Nanobody recognition of a helical patch on FosA

The binder covered a largely helical surface of FosA, a bacterial glutathione transferase, where charged side chains lay among hydrophobic ones, bordered by strands and loops.

Target sequence: MTRVRGLNHVTLAVADVDRAVAFYRDLLGFRLRALWPEGAYLEAGPLWLCLSHDPAAAGQTRADYTHIAFDVAAEAFDELASQVAQAAPIWRENRSEGKSLYVLDPDGHKIELHDGSLESRLAAYRRDPCKGVTVFD

Starting nanobody: QVQLVETGGGLVQPGGSLRLSCTASGFDIDIAIMTWYRQAPGKQRELVAVIKVLSGSTNYTDSVRGRFTISRDNTKNMVYLQMNSLKPEDTAVYYCNVLYNNSWGQGTQVTVSS

Computed backbone of the complex, before any changes:
């Protein structure tokens, strides 16, 4: 059966490739896999992240809620989140099940660090049906 | 683990020069963003110079621009700060670091005095 099997990669437009690589590799712990003047490929587990140079990304303020959530092991979350919160601006307070930190990367992309899963989220909604969320199996 | 060792500080007269060295271990500087900071007694640590090691691009705080030069030697995994035309207000402990590292070495004392 032909269907989408998952996320292949995410591409972020960045004004400064070196700066973005430092953020994702040295702060968030991604592994750098390729580098050239106009971009980079990084990985975190199965995730393939592409950074693509685009001068138009400089100084961008992104107003909407669109963001990327990266997975962090529960036992590593607090230490990493403390480190990241000191280095990057927070754009949202967590109001959802699971631990999350919401920060901007150097180019203003909205990202989230999250230690939970879809299943833990749905379990929380099943335990609190007054939220009005319909859960499907 | 990231380790950074600063050397080269000392006592120098105003107008003099010093070259600071930073030896990095536990990571390769090749694609890092390396920094020099300084901290005078009773003041907050302040950024002095930055080098994006991959591109060679540099930047400086206004008070040292034109007098200080940050550079690197990737083969030795080292970063340098050449300090010329030193002034008494440059007196501080100087630290090197890599962007996003929260640990600091002992630094190296620079004293500019008549």

Numbering ran sequentially along each chain, with no antibody scheme. All structures and effects on binding came from computation, and none was measured. Initially, the nanobody's CDR1 lay against the target helix bearing A22 and R25, CDR2 met target D16 and D18, and CDR3 reached target F23 and L27. Each candidate added nanobody mutations to the baseline, the best design so far, and was compared with it.

1. S55N+Y100T gave a large predicted loss. In the baseline, S55 in CDR2 hydrogen-bonded to target D18, while Y100 in CDR3 rested against target A22, F23, D26, L27 and A87. The candidate could not be placed reliably. Threonine was probably too short to cover that mostly hydrophobic patch, though asparagine may have shared the blame.

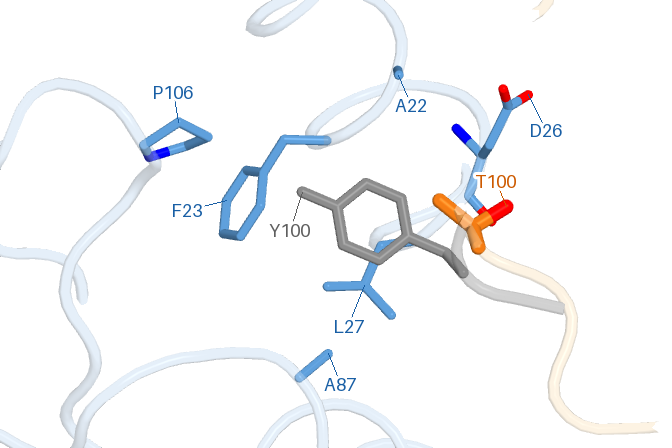
Y100T, overlaid on the baseline pose near target A22, F23, D26, L27, A87 and P106, with the old side chain gray, the new one orange and target residues blue. Throughout, dashed lines are the polar contacts of just the one model drawn; a bond that most other predictions lack is treated as absent in the text.

2. I31V+S55T scored below the baseline. In CDR1, I31 had leaned on target R25 and L32, whereas the smaller valine met target V21, L32 and L35. Threonine kept a hydroxyl but only grazed target D18, so the missing hydrogen bond was a plausible cost.

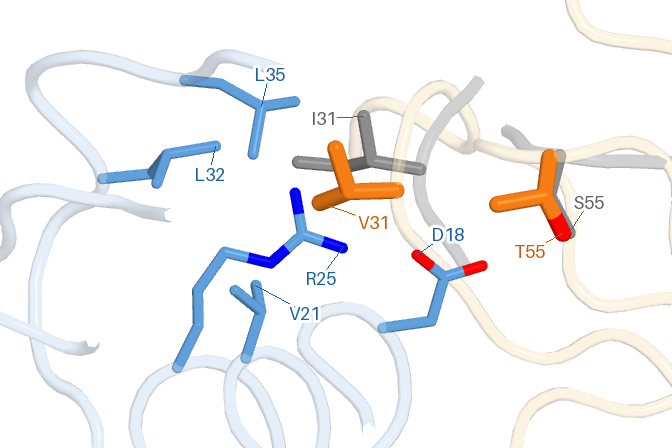
I31V+S55T with target D18, V21, R25, L32 and L35.

3. A32Y+Y100W was expected to hurt binding badly. A32 in CDR1 had just brushed target R25, and Y100 had covered the patch around target F23. No dependable binding arrangement emerged. Either enlarged side chain could have crowded the helix, so tryptophan's own effect remained unknown.

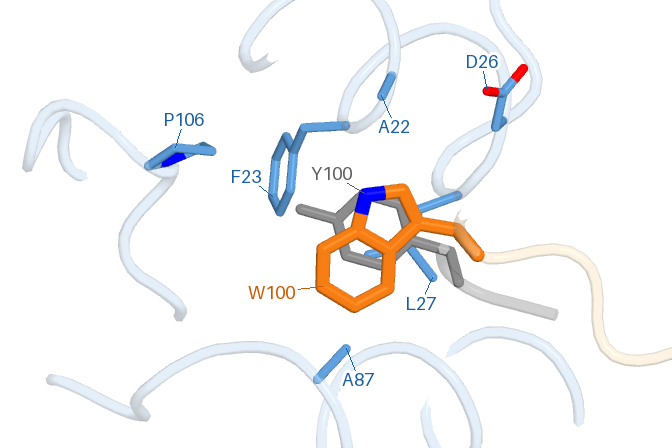
Y100W with target A22, F23, D26, L27, A87 and P106.

4. A32S+N102P left predicted binding essentially unchanged, and the baseline stayed. Serine touched target A22 and hydrogen-bonded to target R25 and D26, engaging D26 through a backbone bond as well. In CDR3, proline gave up N102's faint contact with target Q83 and Q86. The contacts did not explain why the new bonds brought no net benefit.

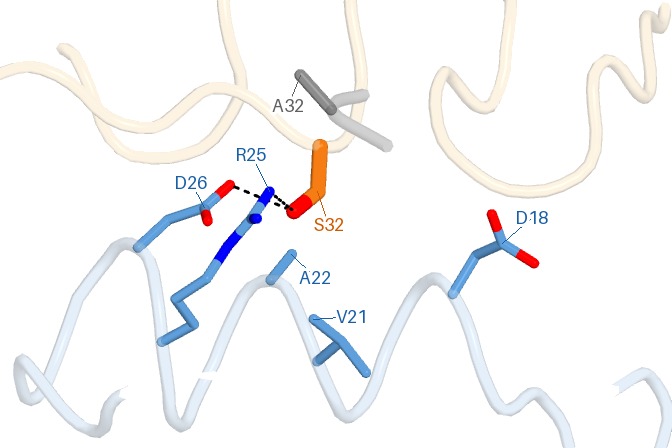
A32S with target D18, V21, A22, R25 and D26.

5. S55Y+L99Q scored far below the baseline, and its position on FosA was uncertain. Tyrosine put a large ring where serine had bonded to target D18. Glutamine replaced a CDR3 leucine that only skimmed target A22 and D26, but that might have supported its own loop.

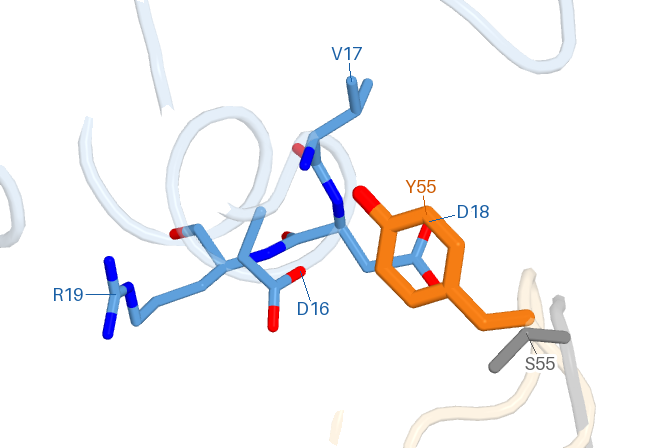
S55Y, overlaid on the baseline pose near target D16, V17, D18 and R19.

6. S55T+L99I brought a large predicted loss, with no trustworthy model of the complex. Threonine had already missed the bond to target D18 in candidate 2. The steeper fall here suggested that isoleucine, branched closer to the backbone than leucine, also fitted poorly, although the partner mutations differed.

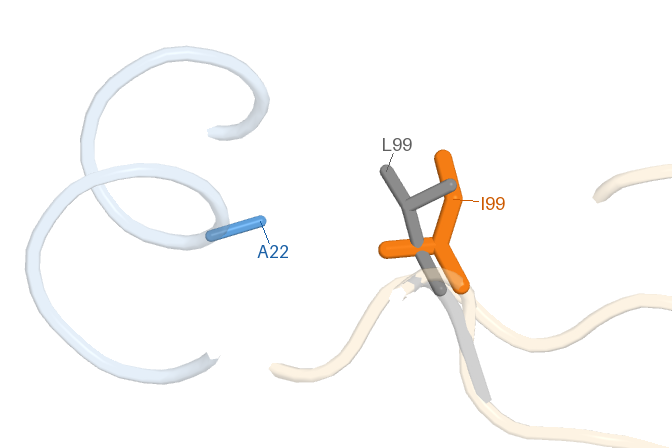
L99I, overlaid on the baseline pose near target A22.

7. I31E+N102F was expected to hurt considerably. Glutamate traded I31's packing against target R25 and L32 for a backbone hydrogen bond to R25, without forming a salt bridge. Phenylalanine reached target L27 and Q83, and nanobody I33, V53 and L54 found new contacts at target V17 or D18, but S55 lost its bond to D18. That loss, or the extra negative charge facing an acidic helix, may have outweighed the additions.

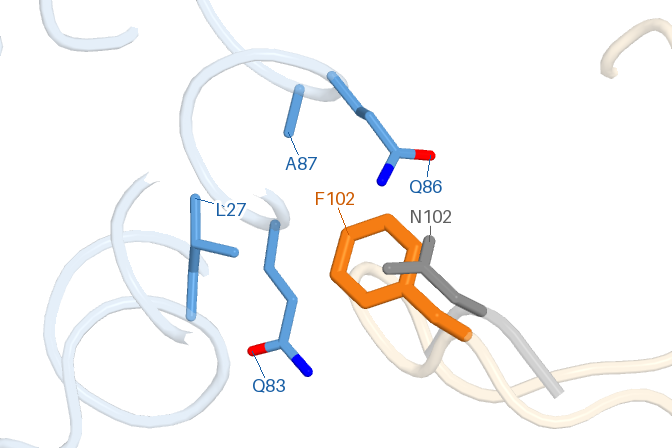
N102F with target L27, Q83, Q86 and A87.

8. I33G+Y100G scored far below the baseline and could not be positioned with confidence. Glycine removed both the CDR1 isoleucine resting on target A22 and the tyrosine ring beside it. Lost hydrophobic contact and looser loops were both likely costs.

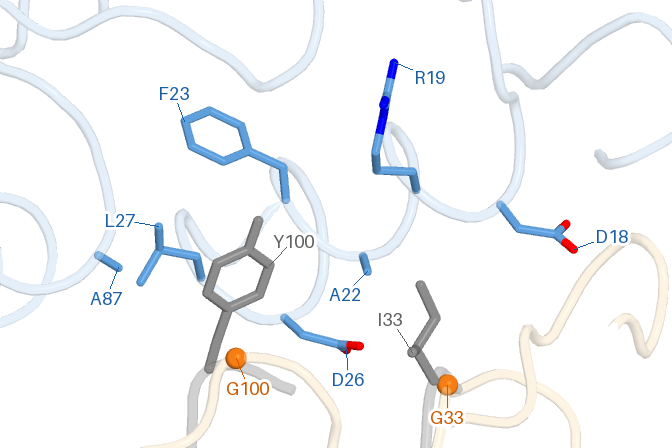
I33G+Y100G, overlaid on the baseline pose near target D18, R19, A22, F23, D26, L27 and A87.

9. For L54D+L99Y, the predicted loss was large and the binding arrangement unresolved. L54 in CDR2 had lain against target D18 and L35, where aspartate would face a like charge and a hydrophobic neighbor. Tyrosine also added bulk at nanobody position 99, leaving the cause ambiguous.

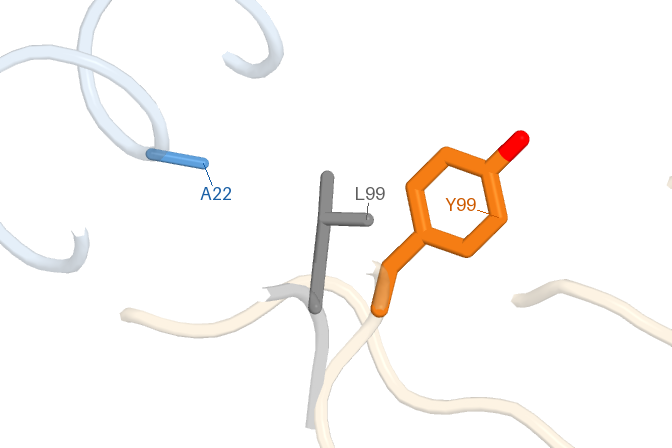
L99Y, overlaid on the baseline pose near target A22.

10. S55H+S57K produced a predicted gain and became the baseline. Histidine preserved the hydrogen bond to target D18, while lysine, like the CDR2 serine it replaced, made no lasting contact. Nanobody N102 now bonded to the backbone of target Q83 and touched Q86, whereas nanobody L54 withdrew from target D18 and L35. Positive charge near the target's aspartates may have helped, but neither mutation was tested alone.

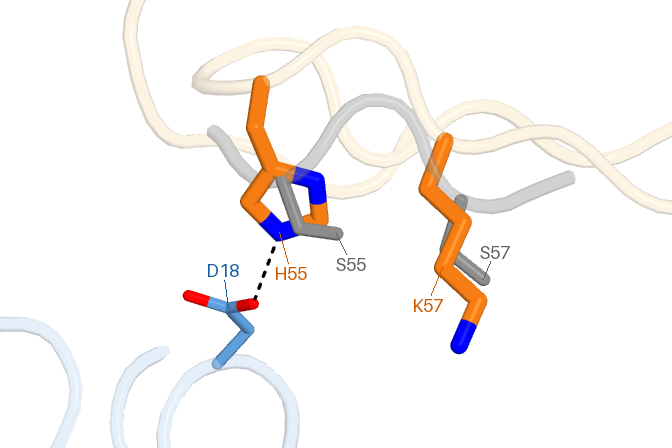
S55H+S57K with target D18.

11. A32S+N101G scored about level with the baseline and was not retained. This time serine merely grazed target R25, forming none of its earlier bonds. CDR3 position 101 stayed clear of FosA before and after, and nanobody N102 lost its hold on target Q83 and Q86, suggesting those contacts were dispensable.

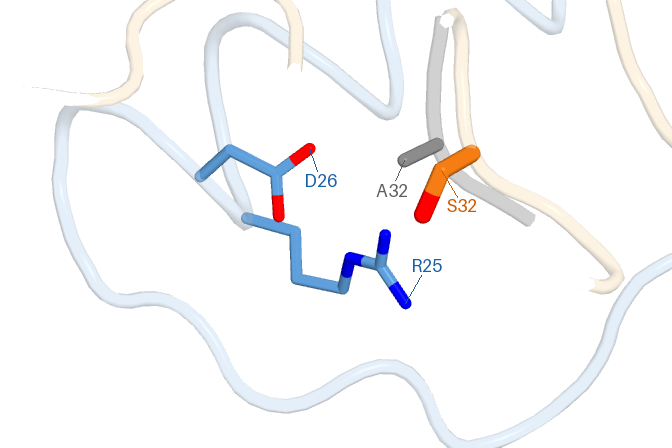
A32S with target R25 and D26.

12. A32S+H55T was expected to hurt. Serine again only brushed target R25, threonine lost histidine's hydrogen bond to target D18, and nanobody N102 slipped off target Q86. Since A32S had appeared in two neutral candidates, threonine was the likelier cause, consistent with candidate 2.

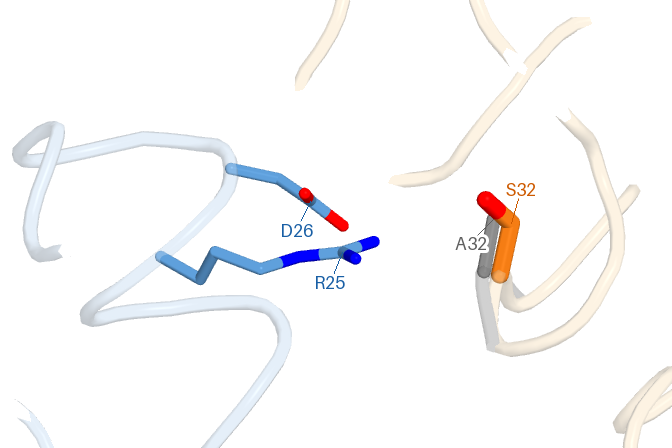
A32S with target R25 and D26.

13. I31D+A32Q led to a large predicted loss, and no reliable placement was found. I31 had rested on target R25, with nanobody A32 lightly touching target R25 and D26. Aspartate may have been repelled by D26, and glutamine may have needed more room than the helix allowed.

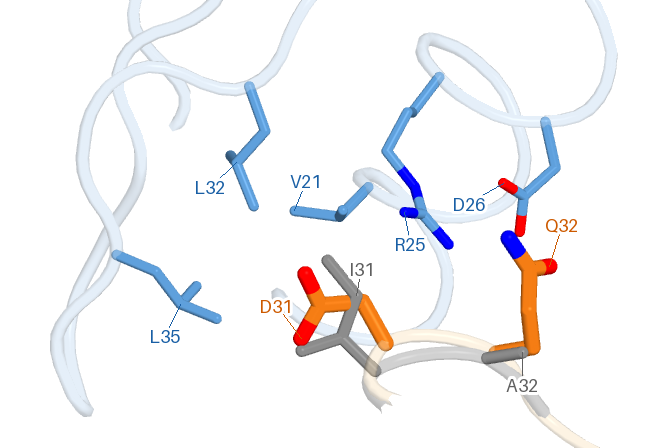
I31D+A32Q, overlaid on the baseline pose near target V21, R25, D26, L32 and L35.

14. A32S+N101P scored above the baseline and replaced it. The nanobody shifted, and serine recovered its contact with target A22 and its bonds to R25 and D26. Proline lightly touched target L27 and A87. Nanobody D30, I33 and L54 gained packing against target R25, R19 and V21, respectively, while nanobody I31 left R25 and N102 left target Q83 and Q86. Because glycine at 101 had brought no gain alongside the same serine, proline plausibly stiffened CDR3 in a favorable shape.

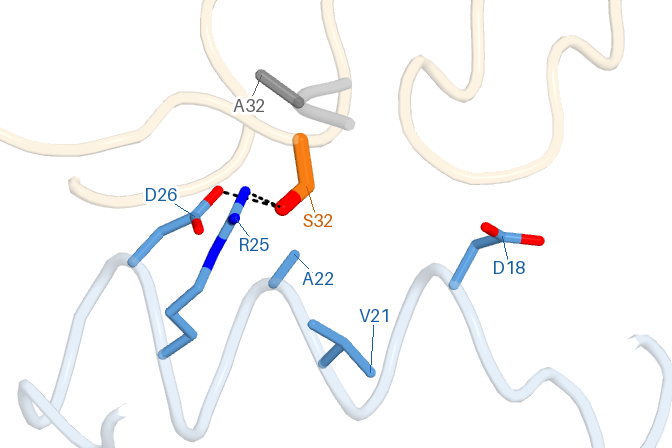
A32S with target D18, V21, A22, R25 and D26.

15. S32D+H55S was expected to hurt severely. Aspartate kept the backbone bond to target D26 but lost serine's other bonds and approached the like-charged target D18. Serine at 55 still bonded to D18, yet surrendered what histidine had by now acquired: packing against target D18, L35, W36 and P37, and a bond to W36's backbone. Nanobody I33 and L54 also lost packing. New links from nanobody K57 to target D18 and from nanobody D30 to target R25 evidently could not compensate.

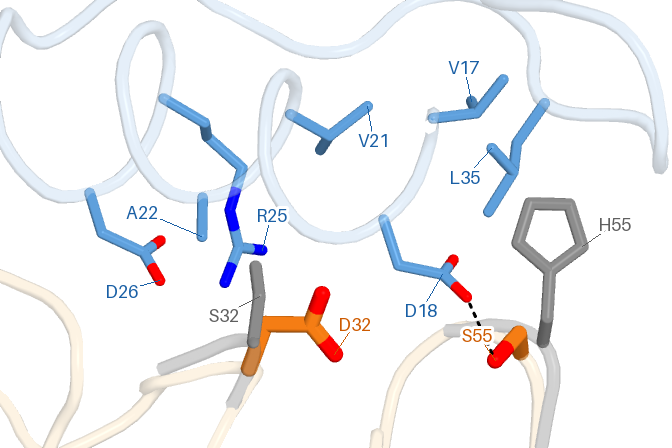
S32D+H55S with target V17, D18, V21, A22, R25, D26 and L35.

16. I31L+M34W yielded a large predicted gain and was carried forward. Leucine settled against target D26, which isoleucine had only grazed. Nanobody I29 took over D30's packing on target R25, nanobody D30 made a backbone bond to that arginine, and K57 formed a salt bridge with target D18. Nanobody S32 released target A22 and R25. Neither methionine nor tryptophan at 34 held a contact with FosA, so tryptophan may have reshaped CDR1 from within, though the two contributions were not separated.

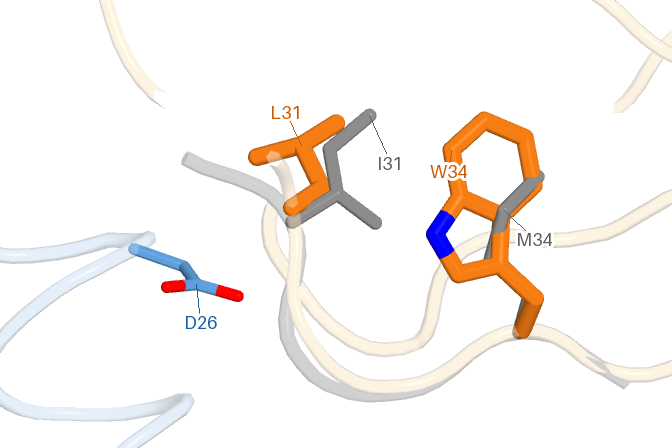
I31L+M34W with target D26.

Candidate 16 was the best overall, combining I31L+A32S+M34W+S55H+S57K+N101P. It scored far above the starting nanobody, with a confidently modelled interface.

Final nanobody: QVQLVETGGGLVQPGGSLRLSCTASGFDIDLSIWTWYRQAPGKQRELVAVIKVLHGKTNYTDSVRGRFTISRDNTKNMVYLQMNSLKPEDTAVYYCNVLYPNSWGQGTQVTVSS

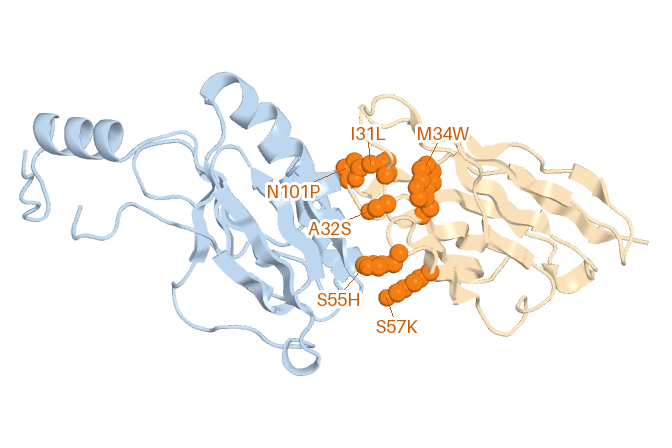
The final complex, with FosA pale blue, the nanobody pale orange and side chains differing from the start as orange spheres.

The predictions favored a binder that combined hydrophobic cover with partners for FosA's aspartates. Nanobody Y100 supplied an aromatic ring against target A22, F23, L27, A87 and P106, while hydrophobic I33 and L54 covered target A22 and V21, respectively. Around target D16 and D18, the preferred arrangement used lysines at nanobody 52 and 57 and a histidine at 55 that could both hydrogen-bond and pack toward target W36. Target R25 and D26 suited aliphatic side chains at nanobody 29 and 31 and a small hydroxyl at 32, with P101 and W34 possibly shaping the loops.

The predictions disfavored threonine at nanobody 55, acidic residues at 31, 32 or 54, bulk at 32, and replacement of L99 or Y100. Because every mutation came with a partner, these warnings applied most firmly to the combinations tried.